# Shaping a minibinder for N-alpha-acetyltransferase 40

The target, N-alpha-acetyltransferase 40 from Ascaridoidea (possibly one domain of it): MPNPVQALKCPIPAETPSGEQLSYSFLWGTHLDDELFAWIFNLFVNNMRTFYELSQWGYDEVSKKQELTATTSRYIIVRNANGTPIAYCHYRFDMDHDSAVVYCFEIQVEEKYQSHGIGTIMISILESLGRK

The starting binder, 94 residues long: SKLLSQLKLALEIFDAVKRYKDARIVERDGEWFLSFSSDGSRIRIRLPKEEAEFFEYGSKLLEIFEKKGIELTEEDRRLVEKIEKFGEEFRKRR

Predicted structure:
Amino acid sequence: MPNPVQALKCPIPAETPSGEQLSYSFLWGTHLDDELFAWIFNLFVNNMRTFYELSQWGYDEVSKKQELTATTSRYIIVRNANGTPIAYCHYRFDMDHDSAVVYCFEIQVEEKYQSHGIGTIMISILESLGRK
Amino acid sequence: SKLLSQLKLALEIFDAVKRYKDARIVERDGEWFLSFSSDGSRIRIRLPKEEAEFFEYGSKLLEIFEKKGIELTEEDRRLVEKIEKFGEEFRKRR
Repeated sequence: MPNPVQALKCPIPAETPSGEQLSYSFLWGTHLDDELFAWIFNLFVNNMRTFYELSQWGYDEVSKKQELTATTSRYIIVRNANGTPIAYCHYRFDMDHDSAVVYCFEIQVEEKYQSHGIGTIMISILESLGRK
Repeated sequence: SKLLSQLKLALEIFDAVKRYKDARIVERDGEWFLSFSSDGSRIRIRLPKEEAEFFEYGSKLLEIFEKKGIELTEEDRRLVEKIEKFGEEFRKRR
């Protein structure tokens, strides 16, 4: 299956409301290189570990890694001006009774960049992806 | 601080979605979602079960933090209260 999402770069904000320049990459889950995959997985674990420690015993690491790299998985990767990844959105396209669905597994943002509007930008991108 | 970082992200996402008239938290086949639609397409954002439960029961988060001896700043307490209020708002839409 081709990677059609990379053609959808238009009307996505190039910066946060605070003015920091951002860049966006649209990738298939099977095309994550090892370094990017490690960053995605580590960001997920770091952000979610406290929830798991407070409410439930652990999570299934094998199942999560399989989910992250599934052939249907797609990614939005956000990088800062230096090219460093700072946020990701893991999603897929789906159908529910002839209606298009954008199914978002999660959005994760580096703590330093939280509350900078990146979550809001991700919602806008997901909405734009759904129109296609 | 790291303890609450995911809740800060969740609050930002809920705040961004609240403007959609049909936005609500739903359960389907054992999974939880923040669900809304725009221009005929459905957007579903999965919420981990643990996060959905914490979001709905924000006042219980304060009890958990106190039992674990985690010291909360005034800012942290306000965040938990905001999360509880957003959860109540979304539940009323049902």

The binder's first helix lies by the target's Q114–G117 loop. Its third strand pairs with target A100–C104, beside the target helix bearing I123 and E127, and its later helices meet target F51 and L54.

All structures and effects on binding described here are computed predictions, not laboratory measurements. Each trial mutates the current lead, the best binder so far, and is judged against it.

## Around the binding face

Binder K8 grazes target Q114 and S115, while binder P48 rests on target M48. Is predicted binding better after K8L/P48A, or not?

Not better; it is about unchanged, and the starting design remains the current lead. L8 has no lasting contact, and A48 rests on target F51 instead. Neither original side chain seems essential here.

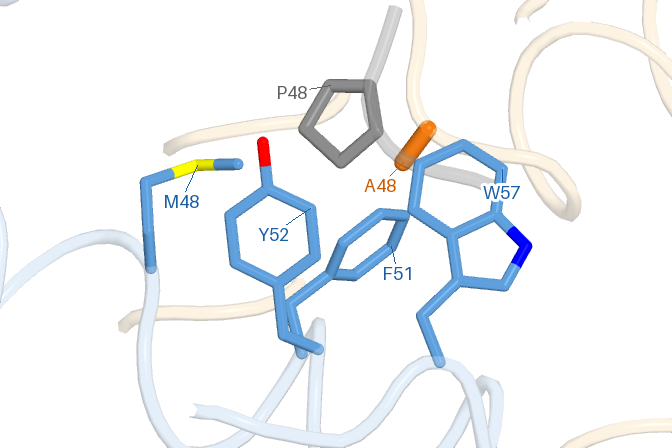
P48A beside target M48, F51, Y52 and W57, with the old side chain gray, the new one orange and target residues blue. In every panel, a dashed line is a polar contact in that particular model; the discussion ignores those that don't recur across predictions.

Binder S41 hydrogen-bonds to the backbone of target G130, and binder I45 touches target C104. Does the S41F/I45F variant represent an improvement?

No, it is a predicted regression and is dropped. F41 reaches target A100, V102, E127, G130 and R131, and F45 adds target I107, which binder I13 loses. Despite the added contacts, two bulky rings on one strand may disturb the neighboring fit.

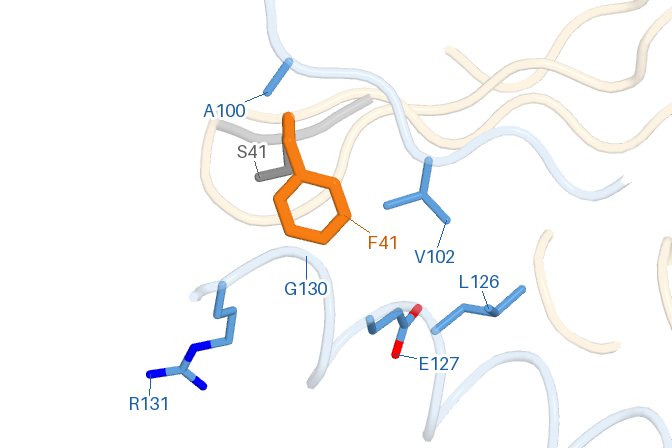
S41F among target A100, V102, E127, G130 and R131.

Binder S1 brushes target E111, binder L3 sits on target T50, and binder L9 lies against target Q108 and V109. What is the verdict on S1R/L3W/L9P: a help, a hindrance, or neither?

A large hindrance in the prediction, so it is discarded. R1 finds no stable partner, W3 touches target T50 and L54, and P9 shifts to target Q114. Proline lacks the backbone hydrogen a helix needs and may distort the first helix, though this trial does not isolate it.

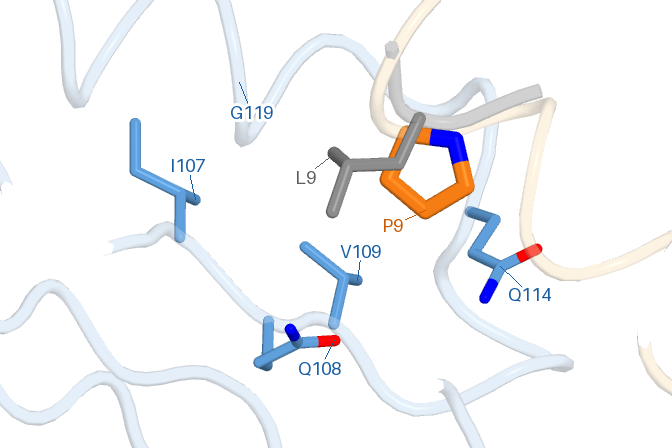
L9P with target I107, Q108, V109 and Q114.

In the binder's first helix, A16 meets target T120 and I123; in its third, F65 leans on target L54. Is A16V/F65H an upgrade?

No, more of a sidegrade as modelled, and the current lead stands. V16 keeps the same partners, while H65 lets go of the target. That contact may be dispensable here, or the mutations may offset each other.

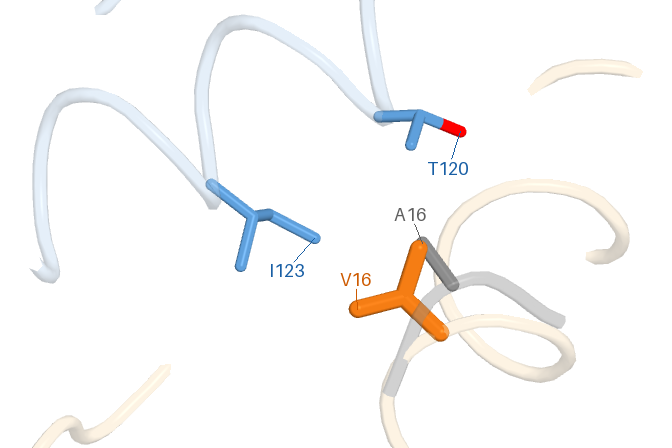
A16V against target T120 and I123.

## The binder's sheet and its neighbors

Binder R19 has no regular partner, binder R44 forms a salt bridge with target D96, and binder I64 touches target L54. Does R19K/R44L/I64K raise, lower or preserve binding?

It roughly preserves predicted binding and is not adopted. Neither lysine holds on to the target. L44 loses the salt bridge but keeps its backbone hydrogen bonds to target V102 and C104, suggesting that strand pairing matters more than this charge.

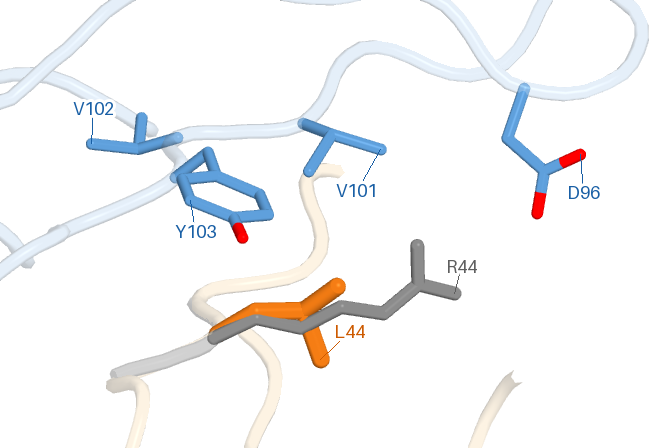
R44L with target D96, V101, V102 and Y103.

On the binder's first strand, R28 also pairs with target D96, while binder E51 skims target F51. Can R28M/E51D be regarded as beneficial?

No, it is predicted to be inconsequential and is left behind. M28 only grazes target D96, and D51 remains marginal at target F51. Again, a salt bridge to that aspartate appears expendable.

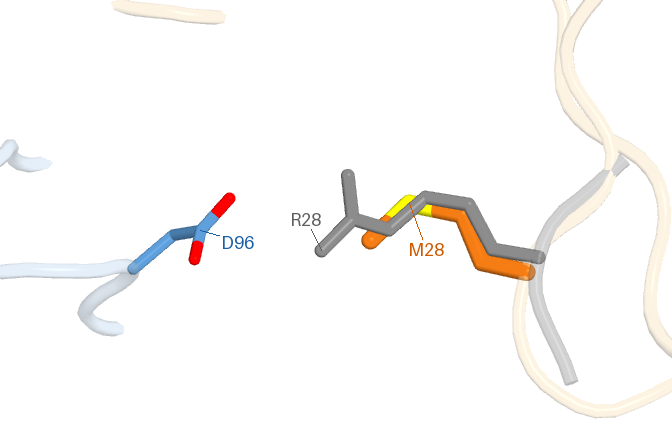
R28M near target D96.

Binder V17 touches target I123, and binder E31 and S41 hydrogen-bond to target Y103 and G130, respectively. Is binding better after V17L/E31F/S41T, or not?

Not better; computed binding is much the same, so the current lead stays. L17 hardly reaches target I123, and F31 has no dependable contact. T41 keeps the bond to the target backbone, presumably through its hydroxyl, and adds target A100. Small gains and losses may cancel.

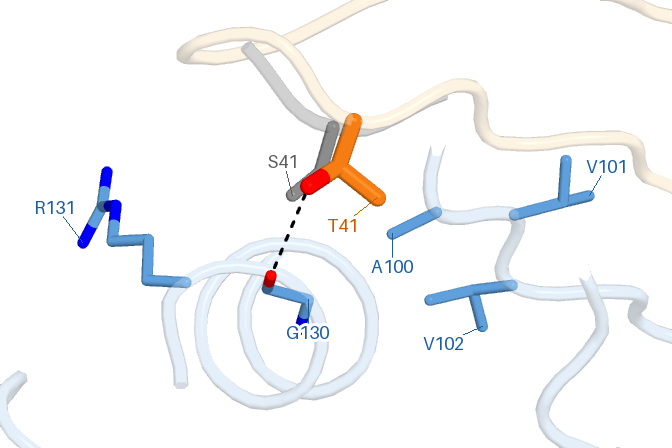
S41T beside target A100, V102 and G130.

Binder F36, on the second strand, rests against target I123, and binder E51, in the second helix, lies at the fringe of target F51. Does F36Y/E51I represent an improvement?

Yes, a predicted improvement, and it becomes the current lead. Y36 hydrogen-bonds to target E127, which also gains a salt bridge from binder R19, and I51 settles against target F51. A hydroxyl suits a carboxylate and a hydrocarbon suits an aromatic ring, so either mutation or both could be responsible.

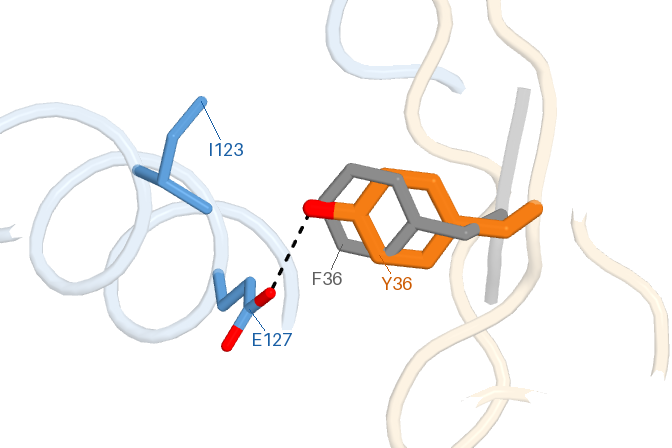
F36Y with target I123 and E127.

## The amino terminus and the first two helices

Binder K2, in the opening loop, touches target N46. Is K2R a help, a hindrance, or neither?

A help to predicted binding, and it joins the current lead. R2 retains that contact, forms a salt bridge with target E110 and hydrogen-bonds to target N47, while its backbone bonds to target E111. Arginine's broad, charged tip probably spans this polar patch better than lysine's single amine.

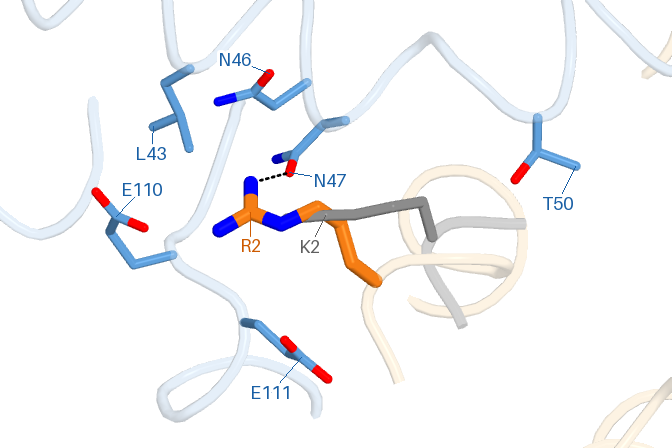
K2R among target N46, N47, E110 and E111.

Binder F54, in the second helix, makes no sustained contact with the target. Is F54Q an upgrade?

No, the prediction makes it a sidegrade, and it is not kept. Q54 is equally uninvolved. Some contacts shift elsewhere, but the position seems tolerant because it lies off the interface.

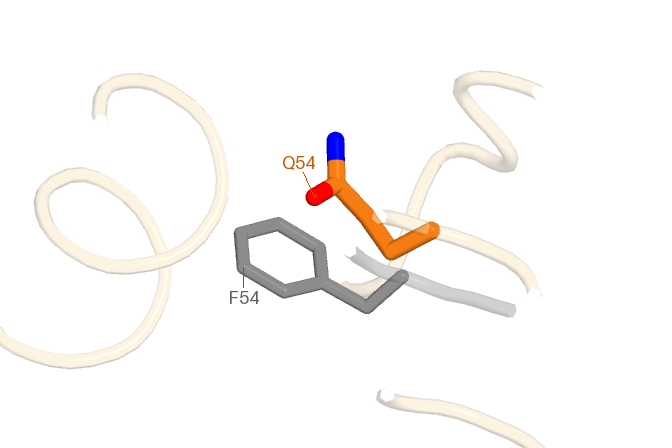
F54Q, with no target residue near enough to be drawn.

In the first helix, binder E12 hydrogen-bonds to the backbone of target S115, H116, G117 and G119. Does E12M raise, lower or preserve binding?

It lowers predicted binding, so glutamate stays. M12 lies against target G119 and I123 but loses those bonds. The target loop probably cradles the carboxylate with its backbone amides, an arrangement methionine cannot reproduce.

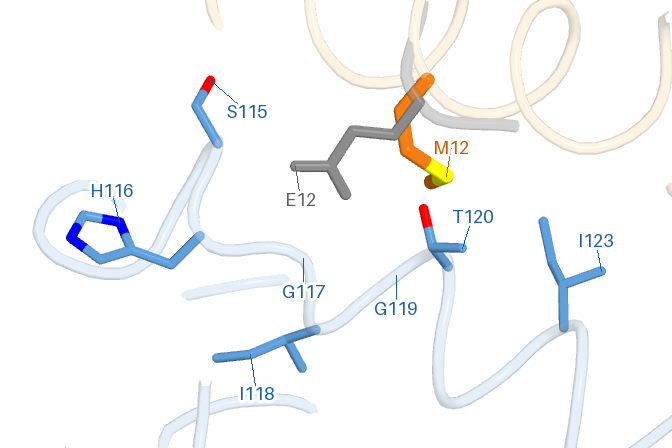
E12M beside target S115 through T120 and I123.

## The paired strand and the patch around target F51

Besides its salt bridge to target D96, binder R44 touches target V101 and pairs with the target strand. Can R44L alone be regarded as beneficial?

No, it is inconsequential as modelled, and the current lead is unchanged. L44 keeps the backbone bonds and lies against target V101 and Y103. Hydrophobic contact seems an adequate substitute for the charge pair.

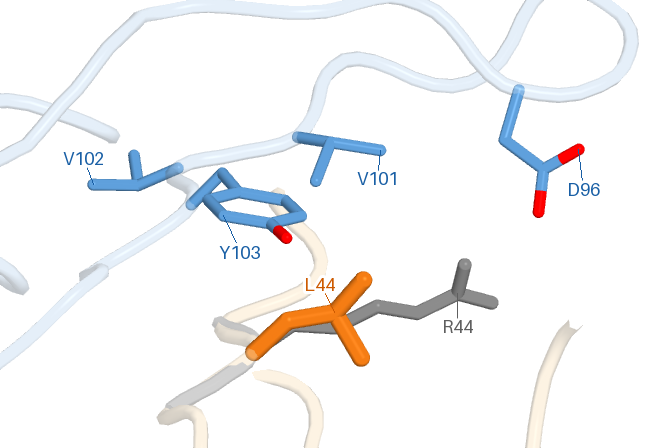
R44L alongside target D96, V101, V102 and Y103.

Binder I51 presses on target F51, and binder F65 covers target T50 and L54. Is binding better after I51V/F65L, or not?

It is not. Predicted binding is worse, and both mutations are dropped. V51 still meets target F51, while L65 retains only target L54. Smaller side chains probably cover this patch less fully, though their separate effects are unknown.

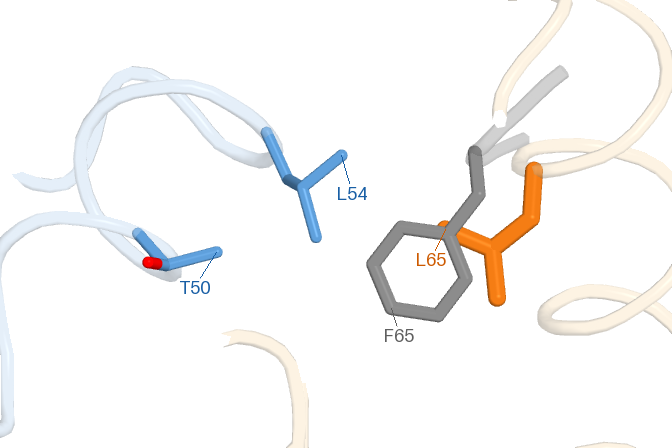
F65L against target T50 and L54.

Binder E50, in the second helix, touches target F51 and hydrogen-bonds to target S55. Does the E50Y variant represent an improvement?

No, it is a computed regression and is set aside. Y50 contacts target F51 and W57 but gives up the bond to target S55, and some hydrogen bonds from the binder's opening loop disappear. The large ring may nudge the binder out of position.

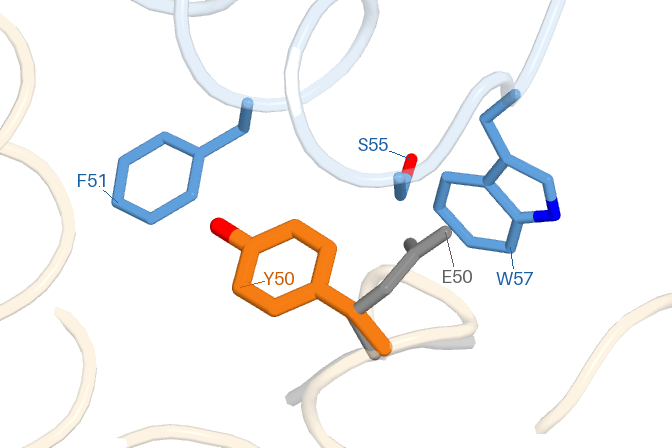
E50Y with target F51, S55 and W57.

Binder S1 lightly touches target E111 and Q114, while binder P48 sits on target M48. What is the verdict on S1Y/P48A: help, hindrance or neither?

A predicted hindrance, so the current lead holds. Y1 merely brushes target E111, and A48 moves to target F51 and W57. P48A was tolerated earlier, but with a different partner mutation and lead, and the contacts do not settle the cause.

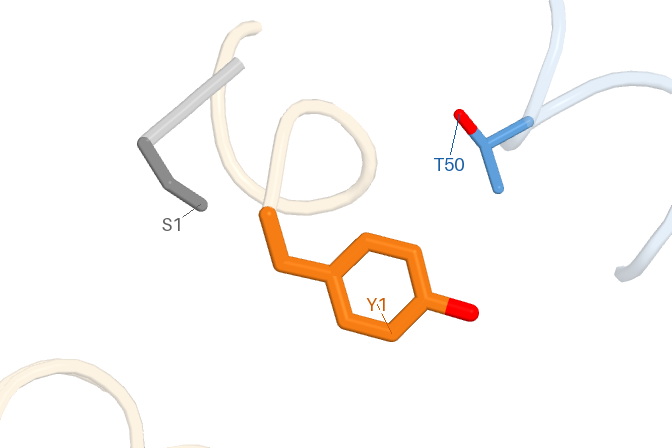
S1Y near target T50, with the old binder laid onto the new pose.

Binder S41 bonds to the backbone of target G130, binder R44 pairs with target D96, and binder F54 sits off the interface. Is S41L/R44L/F54Q an upgrade?

Yes, a predicted upgrade, and all three enter the current lead. L41 trades the hydrogen bond for contact with target A100, V101, V102, E127 and G130. L44 maintains strand pairing and touches target Y103, while Q54 remains uninvolved. Since R44L and F54Q were each neutral alone, leucine filling the space between the target's strand and helix is the likeliest explanation, though a joint effect is possible.

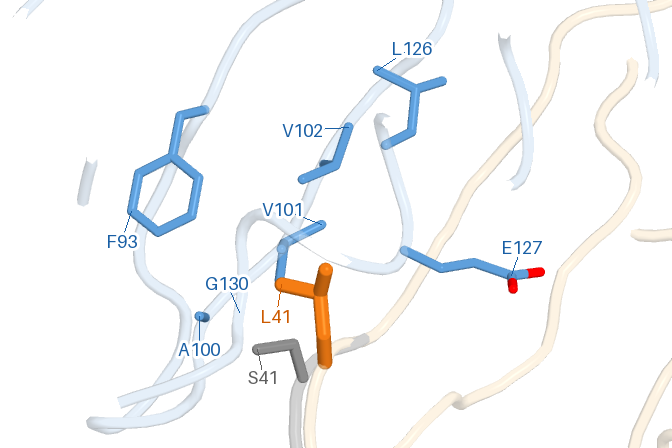
S41L among target A100, V101, V102, E127 and G130.

## Along target T50 to S55

Binder E50 now lies against target F51 and L54, and binder I64 just reaches the latter. Does E50Q/I64K raise, lower or preserve binding?

It is expected to preserve it, more or less, and is not carried forward. Q50 adds target S55 and a hydrogen bond to the backbone of target F51, while K64 stays peripheral. With glutamine tolerated and tyrosine disfavored, size or polarity may matter more than charge at binder position 50.

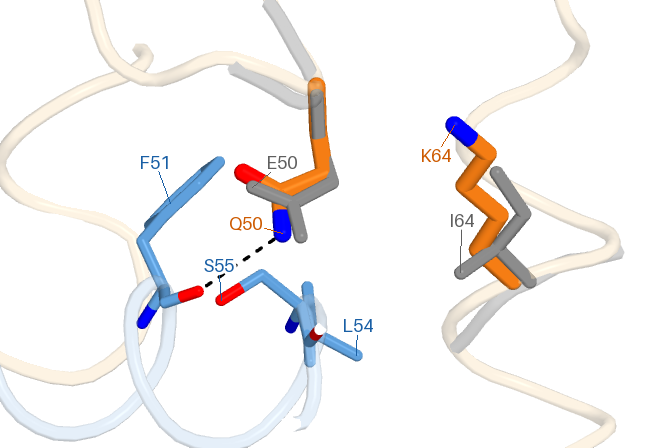
E50Q/I64K beside target F51, L54 and S55.

Binder L3 rests on target T50. Can L3W be regarded as beneficial for engaging the target?

No, it makes little predicted difference, and leucine stays. W3 touches the same threonine, so the larger ring apparently adds nothing useful. This tolerance also hints that the earlier S1R/L3W/L9P setback came from its other mutations.

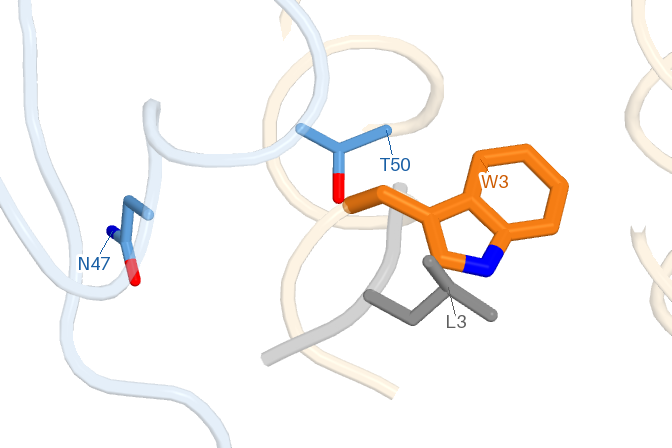
L3W near target N47 and T50.

## The interface as a whole

The best design carries K2R/F36Y/S41L/R44L/E51I/F54Q and is predicted to bind far better than the start, with a confidently modelled interface: SRLLSQLKLALEIFDAVKRYKDARIVERDGEWFLSYSSDGLRILIRLPKEIAEQFEYGSKLLEIFEKKGIELTEEDRRLVEKIEKFGEEFRKRR

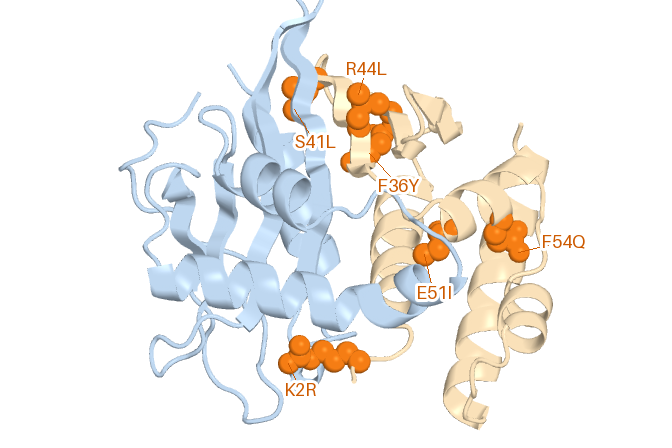
The final complex, with the target pale blue, the binder pale orange and side chains that differ from the start as orange spheres.

The predictions favor a binder whose positions 42, 44 and 46 pair through their backbone with target A100–C104. Binder position 44 accepts arginine or leucine, while binder R46, never varied, forms salt bridges with target E67 and E106. Beside that strand, leucine at binder position 41 appears to suit the space around target V102 and G130.

The clearest polar preferences are glutamate at binder position 12, for the backbone around target G117, and arginine at binder position 2, near target E110. Tyrosine at binder position 36, facing target E127, and isoleucine at 51, facing target F51, are favored as a pair. Around target F51 and L54, the predictions also support keeping binder F65, along with glutamate or glutamine at binder position 50.

In the binder, they disfavor methionine at 12, tyrosine at 50, phenylalanines at both 41 and 45, shrinking 51 and 65 together, S1Y/P48A and, probably, proline within the first helix.